Substitutions in a minibinder against a Tetragenococcus HTH LysR-type domain-containing protein

The target was an HTH LysR-type domain-containing protein from Tetragenococcus.

Target sequence: MKIQDLIYFKHLVDSTSFTKTAETFFVSQPSISLTLKRLEEEFNVQLITRDRTSRNFQLRPEGEILYKNAGKIIDLLTATKQEMDNLETQTVQLGFLPTIGGFYLPKMLPAMSKLTPIYT

Starting binder sequence: DDDEEEEEEILRVFLARSAQYKATMAFYKKAAEEEGSEEAREKYYDVMDEYDDWVYDFVEANPGLEEIIYEYLEAN

Structure prediction before any mutation:
């Protein structure tokens, strides 16, 4: 089970559409269907009842449990990333000094080749 | 060893048929977008549903390949 599987599942429930979910994440519809299959195998339950011909489905009680908790898991990961980014922003603001442009104007890639693979 | 060769052959079958589905979907998508054809748009979604059903059944028949197929579908 991957965190991405939970993200796809949450959107699938929110949109009620395998097609819209696939389009939103720029993946194929079989990716979403196999995500659901993987989740159901992981928990050994059925999460939805699906009519593949009509593209409709109903969320089973087990699916409601996963949906609620998947939302909490995703929110916690988002908050965790935000806390990390706040530290990085503070570090960058304190530690950044523009040194090269002020002294030599080295537009020349060769001198900056020692620092260059990631410049500019 | 024998299992690896059989799995590679099964995976080649999957990739070939998957490419056929993708080519058919691309054809109808182009027709729907460039010609404004609602019939082509409906066929695009019909082929997409057929592809989805075929992949599901393929994985059911080849459970040892599920992870590999899943990763391929996400990348492609």
């Amino acid at each position: 089970m991957k965190i991405q599987d939970l993200i796809y599942f949450k959107h699938l429930v929110d949109s009620t559409s395998f097609t819209k979910t696939a389009e939103t994440f720029f993946v194929s519809q079989p990716s979403i269907s196999l995500t659901l299959k993987r989740l159901e195998e992981e928990f050994n339950v059925q999460l939805i009842t699906r009519d593949r011909t009509s593209r409709n489905f109903q969320l089973r009680p087990e699916g409601e449990i996963l949906y609620k908790n998947a939302g909490k898991i995703i929110d916690l990961l988002t908050a965790t990333k935000q806390e990390m980014d706040n530290l990085e922003t503070q570090t960058v603001q304190l530690g950044f000094l523009p040194t090269i442009g002020g002294f030599y104007l080295p537009k020349m890639l060769p001198a900056m080749s020692k620092l260059t693979p990631i410049y500019t | 060893d024998d299992d690896e060769e059989e799995e590679e052959e099964i995976l080649r079958v999957f990739l070939a048929r998957s490419a056929q589905y993708k080519a058919t979907m691309a054809f109808y998508k182009k027709a729907a977008e460039e010609e404004g054809s609602e019939e082509a748009r409906e066929k695009y979604y019909d082929v997409m549903d057929e592809y989805d059903d075929w992949v599901y059944d393929f994985v059911e028949a080849n459970p040892g390949l599920e992870e590999i197929i899943y990763e391929y579908l996400e990348a492609n």

All structures and outcomes were computed predictions, and none was measured in an assay.

The first mutant combined D52A and E74F and was predicted to be a far looser partner for the target than the starting binder. On binder helix 2, D52 had hydrogen-bonded to target Q29 and S33, rested against Q29 and P30, and formed salt bridges with R50 and R52. Binder E74, on helix 3, had only grazed the target. The mutant could not be placed reliably, and the effects of its two substitutions could not be separated. The starting binder remained the template, the design on which further substitutions were made.

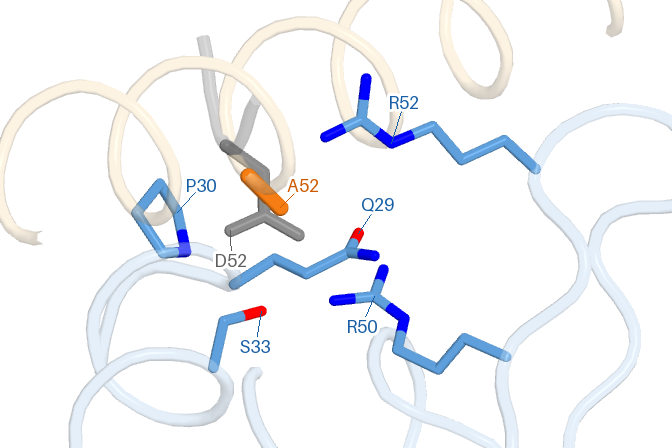
Binder D52A near target Q29, P30, S33, R50 and R52, with the old side chain in gray, the new one in orange and target residues in blue. The close-ups each come from a single predicted structure, whose polar contacts are dashed; a bond that most other predictions lack is treated as absent in the text.

According to the prediction, the D49A and D52G mutant bound the target worse than the template. These helix 2 aspartates gave up their salt bridges to target R55, R50 and R52, leaving backbone hydrogen bonds with target Q29 and S33. Binder D53 picked up R50, but this apparently did not offset the loss of both side chains. Glycine may also have made the helix less stable.

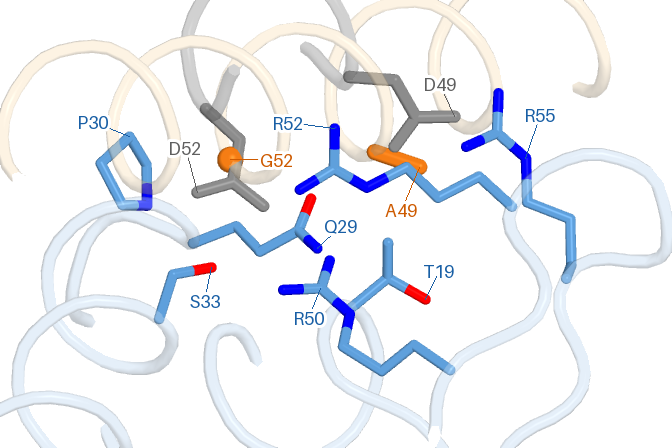
Binder D52G and D49A with target T19, Q29, P30, S33, R50, R52 and R55.

Incorporating D49K alone was expected to reduce affinity sharply. Binder D49 had formed a hydrogen bond with target Q29 and a salt bridge with target R55. No dependable complex emerged for the mutant, but a lysine here would bring positive charge up to that arginine, making repulsion a likely cause.

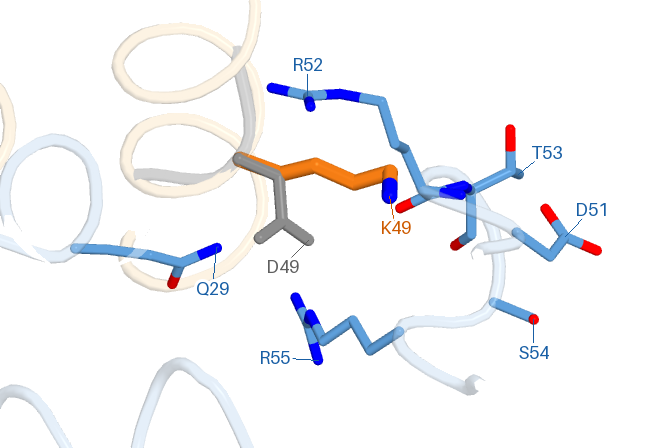
Binder D49K, overlaid on the template's pose, with target Q29, D51, R52, T53, S54 and R55.

For D49E with V55W, the predicted outcome was a large loss of affinity. Binder V55 had sat against target P30 and L34, a nonpolar patch where tryptophan may have been too bulky. Glutamate preserved the charge at binder position 49, although its extra length could have misaligned it with target Q29 and R55. The mutant's position on the target was uncertain, so either explanation remained possible.

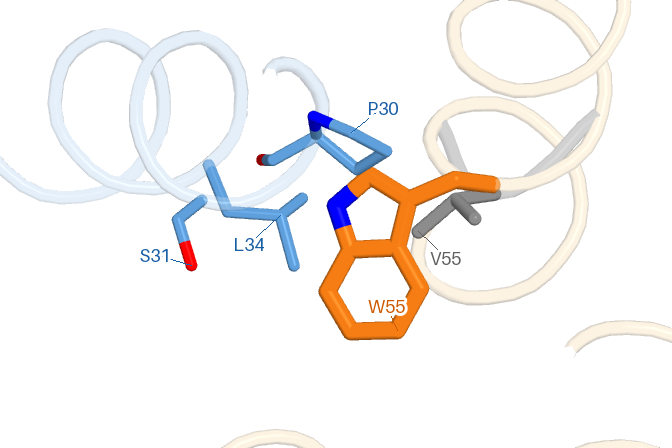
Binder V55W, overlaid on the template's pose, with target P30, S31 and L34.

With L15K and F27Y, computed binding was essentially unchanged relative to the template. Both positions lay on binder helix 1 and made no lasting contact with the target before or after substitution, which probably explained the tolerance. Contacts around target T19 and Q29 rearranged without net effect, and the pair was not kept.

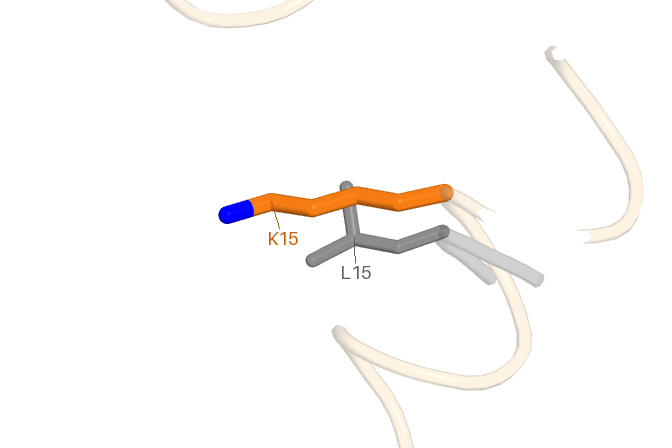
Binder L15K, with no target residue near enough to be drawn.

Engineering in Y51W and D52W gave what was modelled as a much looser partner. Binder Y51 had leaned on target P30, while D52 had occupied the polar site beside target Q29 and S33. Two adjacent indole rings may have crowded the start of this target helix, although no trustworthy pose was available to confirm it.

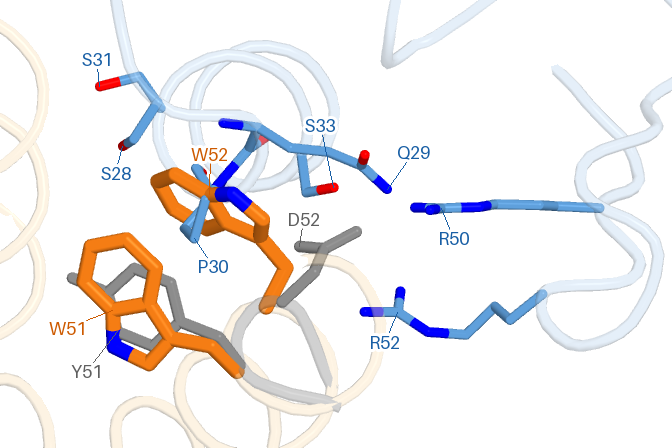
Binder D52W and Y51W, overlaid on the template's pose, with target S28, Q29, P30, S31, S33, R50 and R52.

The Y45Q and D53Q mutant was predicted to bind less well than the template. Binder Q45 kept the tyrosine's contact with target T19, added a hydrogen bond to it and reached target R55. Binder Q53 still lay against target R52 but could no longer form a salt bridge. Losing a negative charge beside the arginines may have outweighed the new contacts, though removal of the aromatic ring could also have contributed.

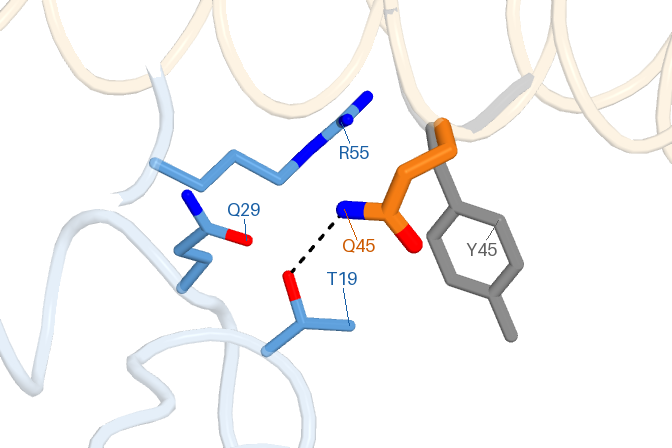
Binder Y45Q with target T19, Q29 and R55, the template overlaid on the mutant's pose.

Introducing Y56E greatly reduced the predicted affinity and left the binding mode unresolved. The ring of binder Y56, on helix 2, had lain against target K37 and R52. Although glutamate complemented their charge, the result suggested that this position depended on a broad surface against the long basic side chains.

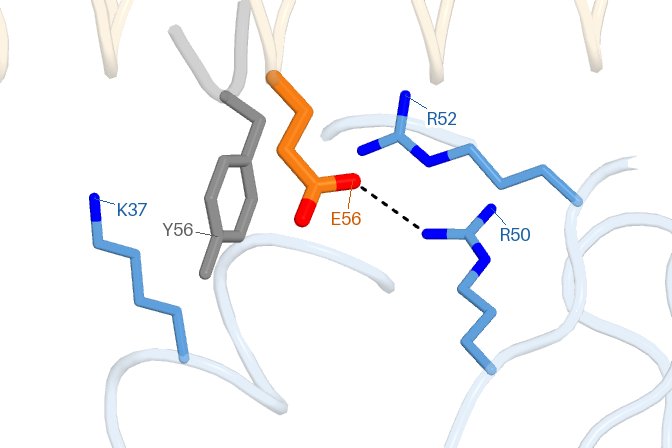
Binder Y56E with target K37, R50 and R52.

For D52Q with D53W, the computed outcome was a loss of affinity. The pair removed the binder carboxylates that had bridged to target R50 and R52 and put larger, neutral groups in their place. Added bulk, reduced charge or both may have been responsible, but the mutant was not positioned with enough certainty to tell.

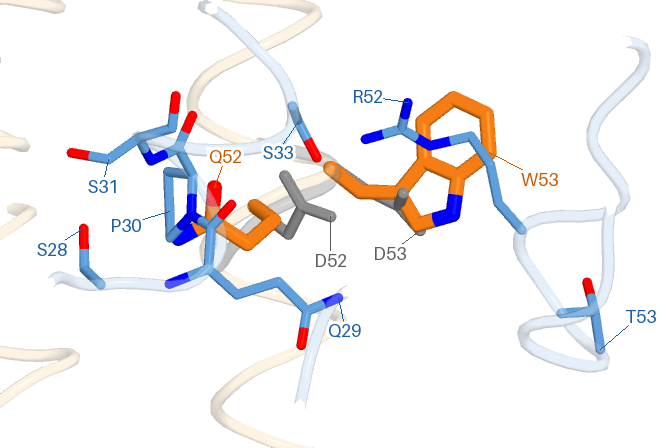
Binder D52Q and D53W, overlaid on the template's pose, with target S28, Q29, P30, S31, S33, R52 and T53.

With L73V, predicted binding improved relative to the template. On binder helix 3, L73 had contacted target P30 and L34 and made a backbone hydrogen bond with S31. Valine instead nestled against target P30 and S31, with a backbone hydrogen bond to S28. The shorter nonpolar side chain may have let this end of the helix settle more snugly. This mutant replaced the starting binder as the template.

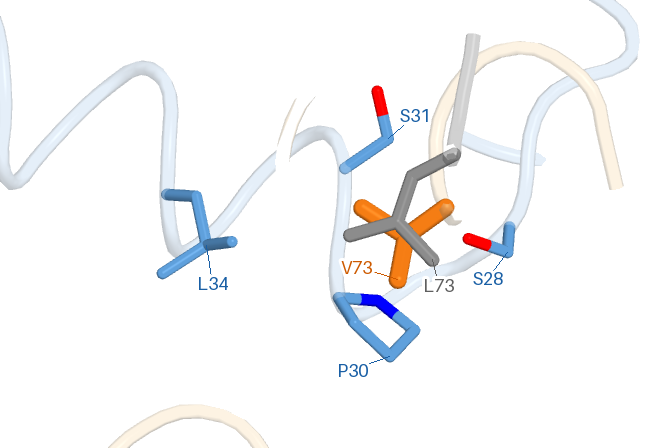
Binder L73V with target S28, P30, S31 and L34.

Adding D46E and I69V produced a partner predicted to be about as tight as the new template. Binder position 46 lost its salt bridge to target R55, and binder D52 lost its bridge to R50, while binder D53 gained one to R55, perhaps in compensation. Binder position 69 only brushed target L34 with either side chain. Neither substitution was carried forward.

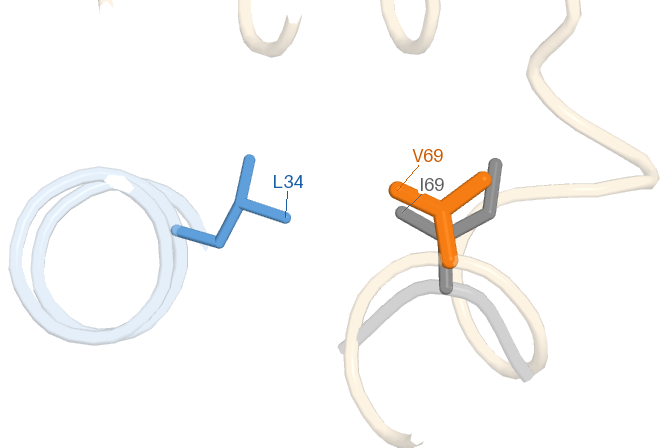
Binder I69V with target L34.

According to the prediction, the V59A mutant bound far worse than the template. Binder V59, late in helix 2, had fitted against target L34 and K37, and the alanine version found no well-defined placement. A lone methyl group was probably too small to maintain this hydrophobic contact.

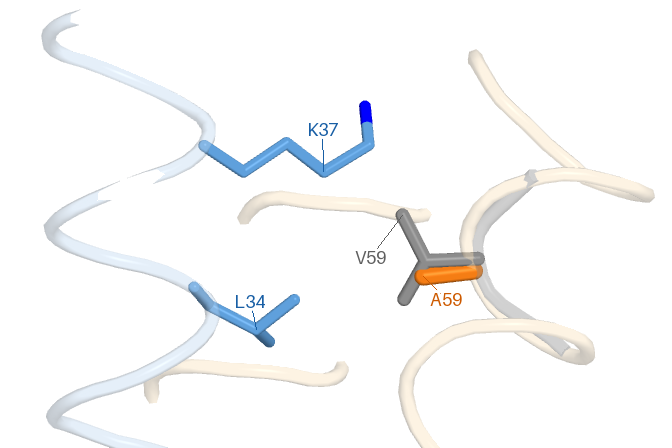
Binder V59A, overlaid on the template's pose, with target L34 and K37.

Incorporating D3S and E66L boosted the modelled affinity. On binder helix 3, E66 had formed a salt bridge with target K37 but also sat near the like-charged target E41. Leucine exchanged these mixed electrostatics for close contact with target L34, K37, R38 and E41. Binder position 3 had no persistent target contact in either form, so E66L was the likelier contributor, though it was not tested alone. Both substitutions entered the template.

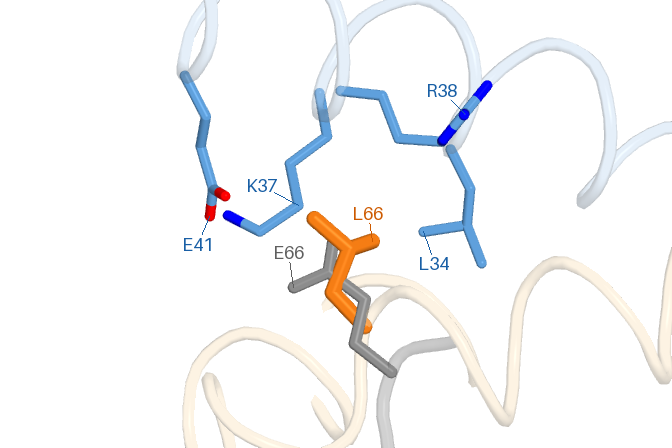
Binder E66L with target L34, K37, R38 and E41.

For D49E with Y56K, the predicted outcome was a steep loss of affinity. Binder E49 kept the hydrogen bond to target Q29 but lost the aspartate's packing and salt bridge with R55. Binder K56 touched target S33 rather than K37 and brought its positive charge close to R50 and R52. Both changes plausibly worsened the match to the target's arginines, consistent with the earlier mutants at these positions.

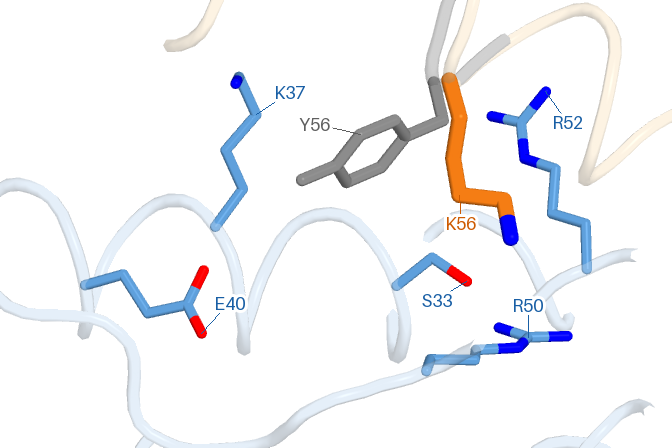
Binder Y56K with target S33, K37, E40, R50 and R52.

With V59Y and E74Q, computed binding weakened relative to the template, and the binder shifted on the target. Binder Y59 left the valine's site on target L34 and K37 to hydrogen-bond with Q29 and touch S33. Binder Q74 lost the hydrogen bonds that E74 had made in this template with target Q4 and S31. Taken with V59A, this hinted that position 59 suited a medium-sized side chain, although E74Q may have shared the cost.

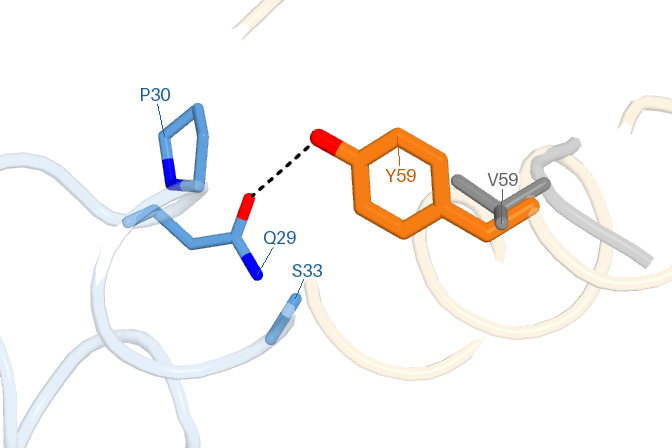
Binder V59Y with target Q29, P30 and S33, the template overlaid on the mutant's pose.

Engineering in D52S and E60S gave the target a partner predicted to be tighter. Binder S52 stayed against target Q29 and P30 without the aspartate's hydrogen bonds or its salt bridge to R50, and binder S60 replaced a salt bridge to target K37 with a hydrogen bond. Meanwhile, binder Y56 gained contact with target L36, and binder Y70 met target S31 and hydrogen-bonded to its backbone. The small serines may have allowed the tyrosines to seat better, but neither could be credited alone. Charge at binder position 52 was evidently dispensable in this setting, and both substitutions were kept.

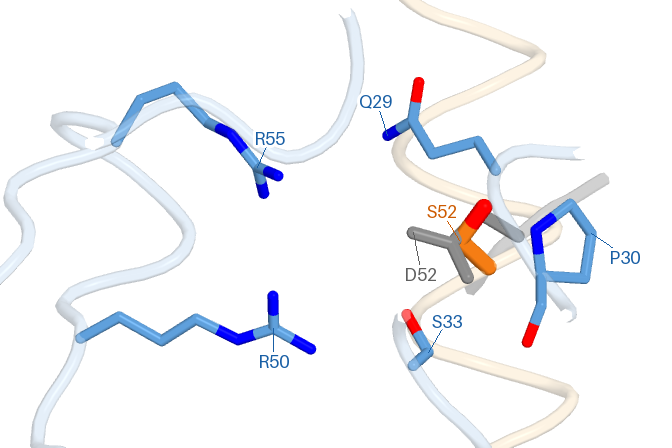
Binder D52S with target Q29, P30, S33, R50 and R55.

The best design overall thus carried D3S, D52S, E60S, E66L and L73V. It was predicted to bind far better than the starting binder, and its interface was modelled with confidence.

Final binder sequence: DDSEEEEEEILRVFLARSAQYKATMAFYKKAAEEEGSEEAREKYYDVMDEYSDWVYDFVSANPGLLEIIYEYVEAN

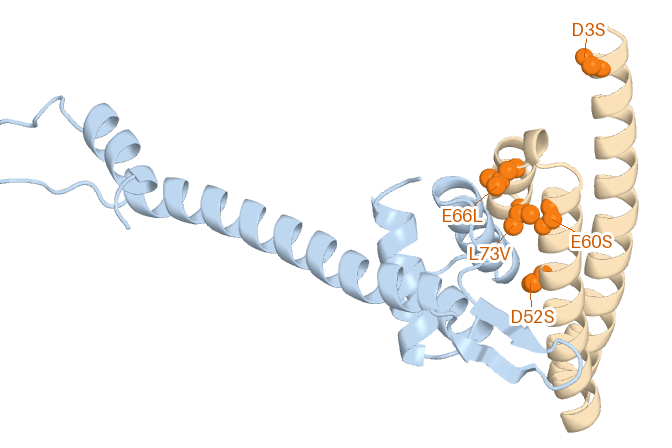
The whole final complex, with the target in pale blue, the binder in pale orange and side chains that differ from the start as orange spheres.

Overall, the predictions favored a binder whose helices 2 and 3 covered the target helix from Q29 to E41 with well-fitted nonpolar side chains. Valines at binder positions 55, 59 and 73 covered the patch formed by target P30 and L34, with binder Y51 also on P30. Binder Y56 and Y70 combined aromatic packing with hydrogen bonds, the former to target E40 and the latter to target S31 and T35. Leucine was preferred at binder position 66 and small, polar serines at 52 and 60, although each of these preferences came from a paired substitution.

Around this core, the predictions favored acidic residues facing the target's arginines: binder D49 at target R55, D53 among R50, R52 and R55, D57 at R52, and E67 at R38, of which the last two were never varied. The clearest changes to avoid in the binder were lysine at 49, glutamate at 56 and alanine at 59. Paired substitutions also argued, less directly, against alanine or glutamate at 49, alanine or glycine at 52, neutralizing 53, lysine at 56, and bulkier side chains at 51, 52, 55 or 59.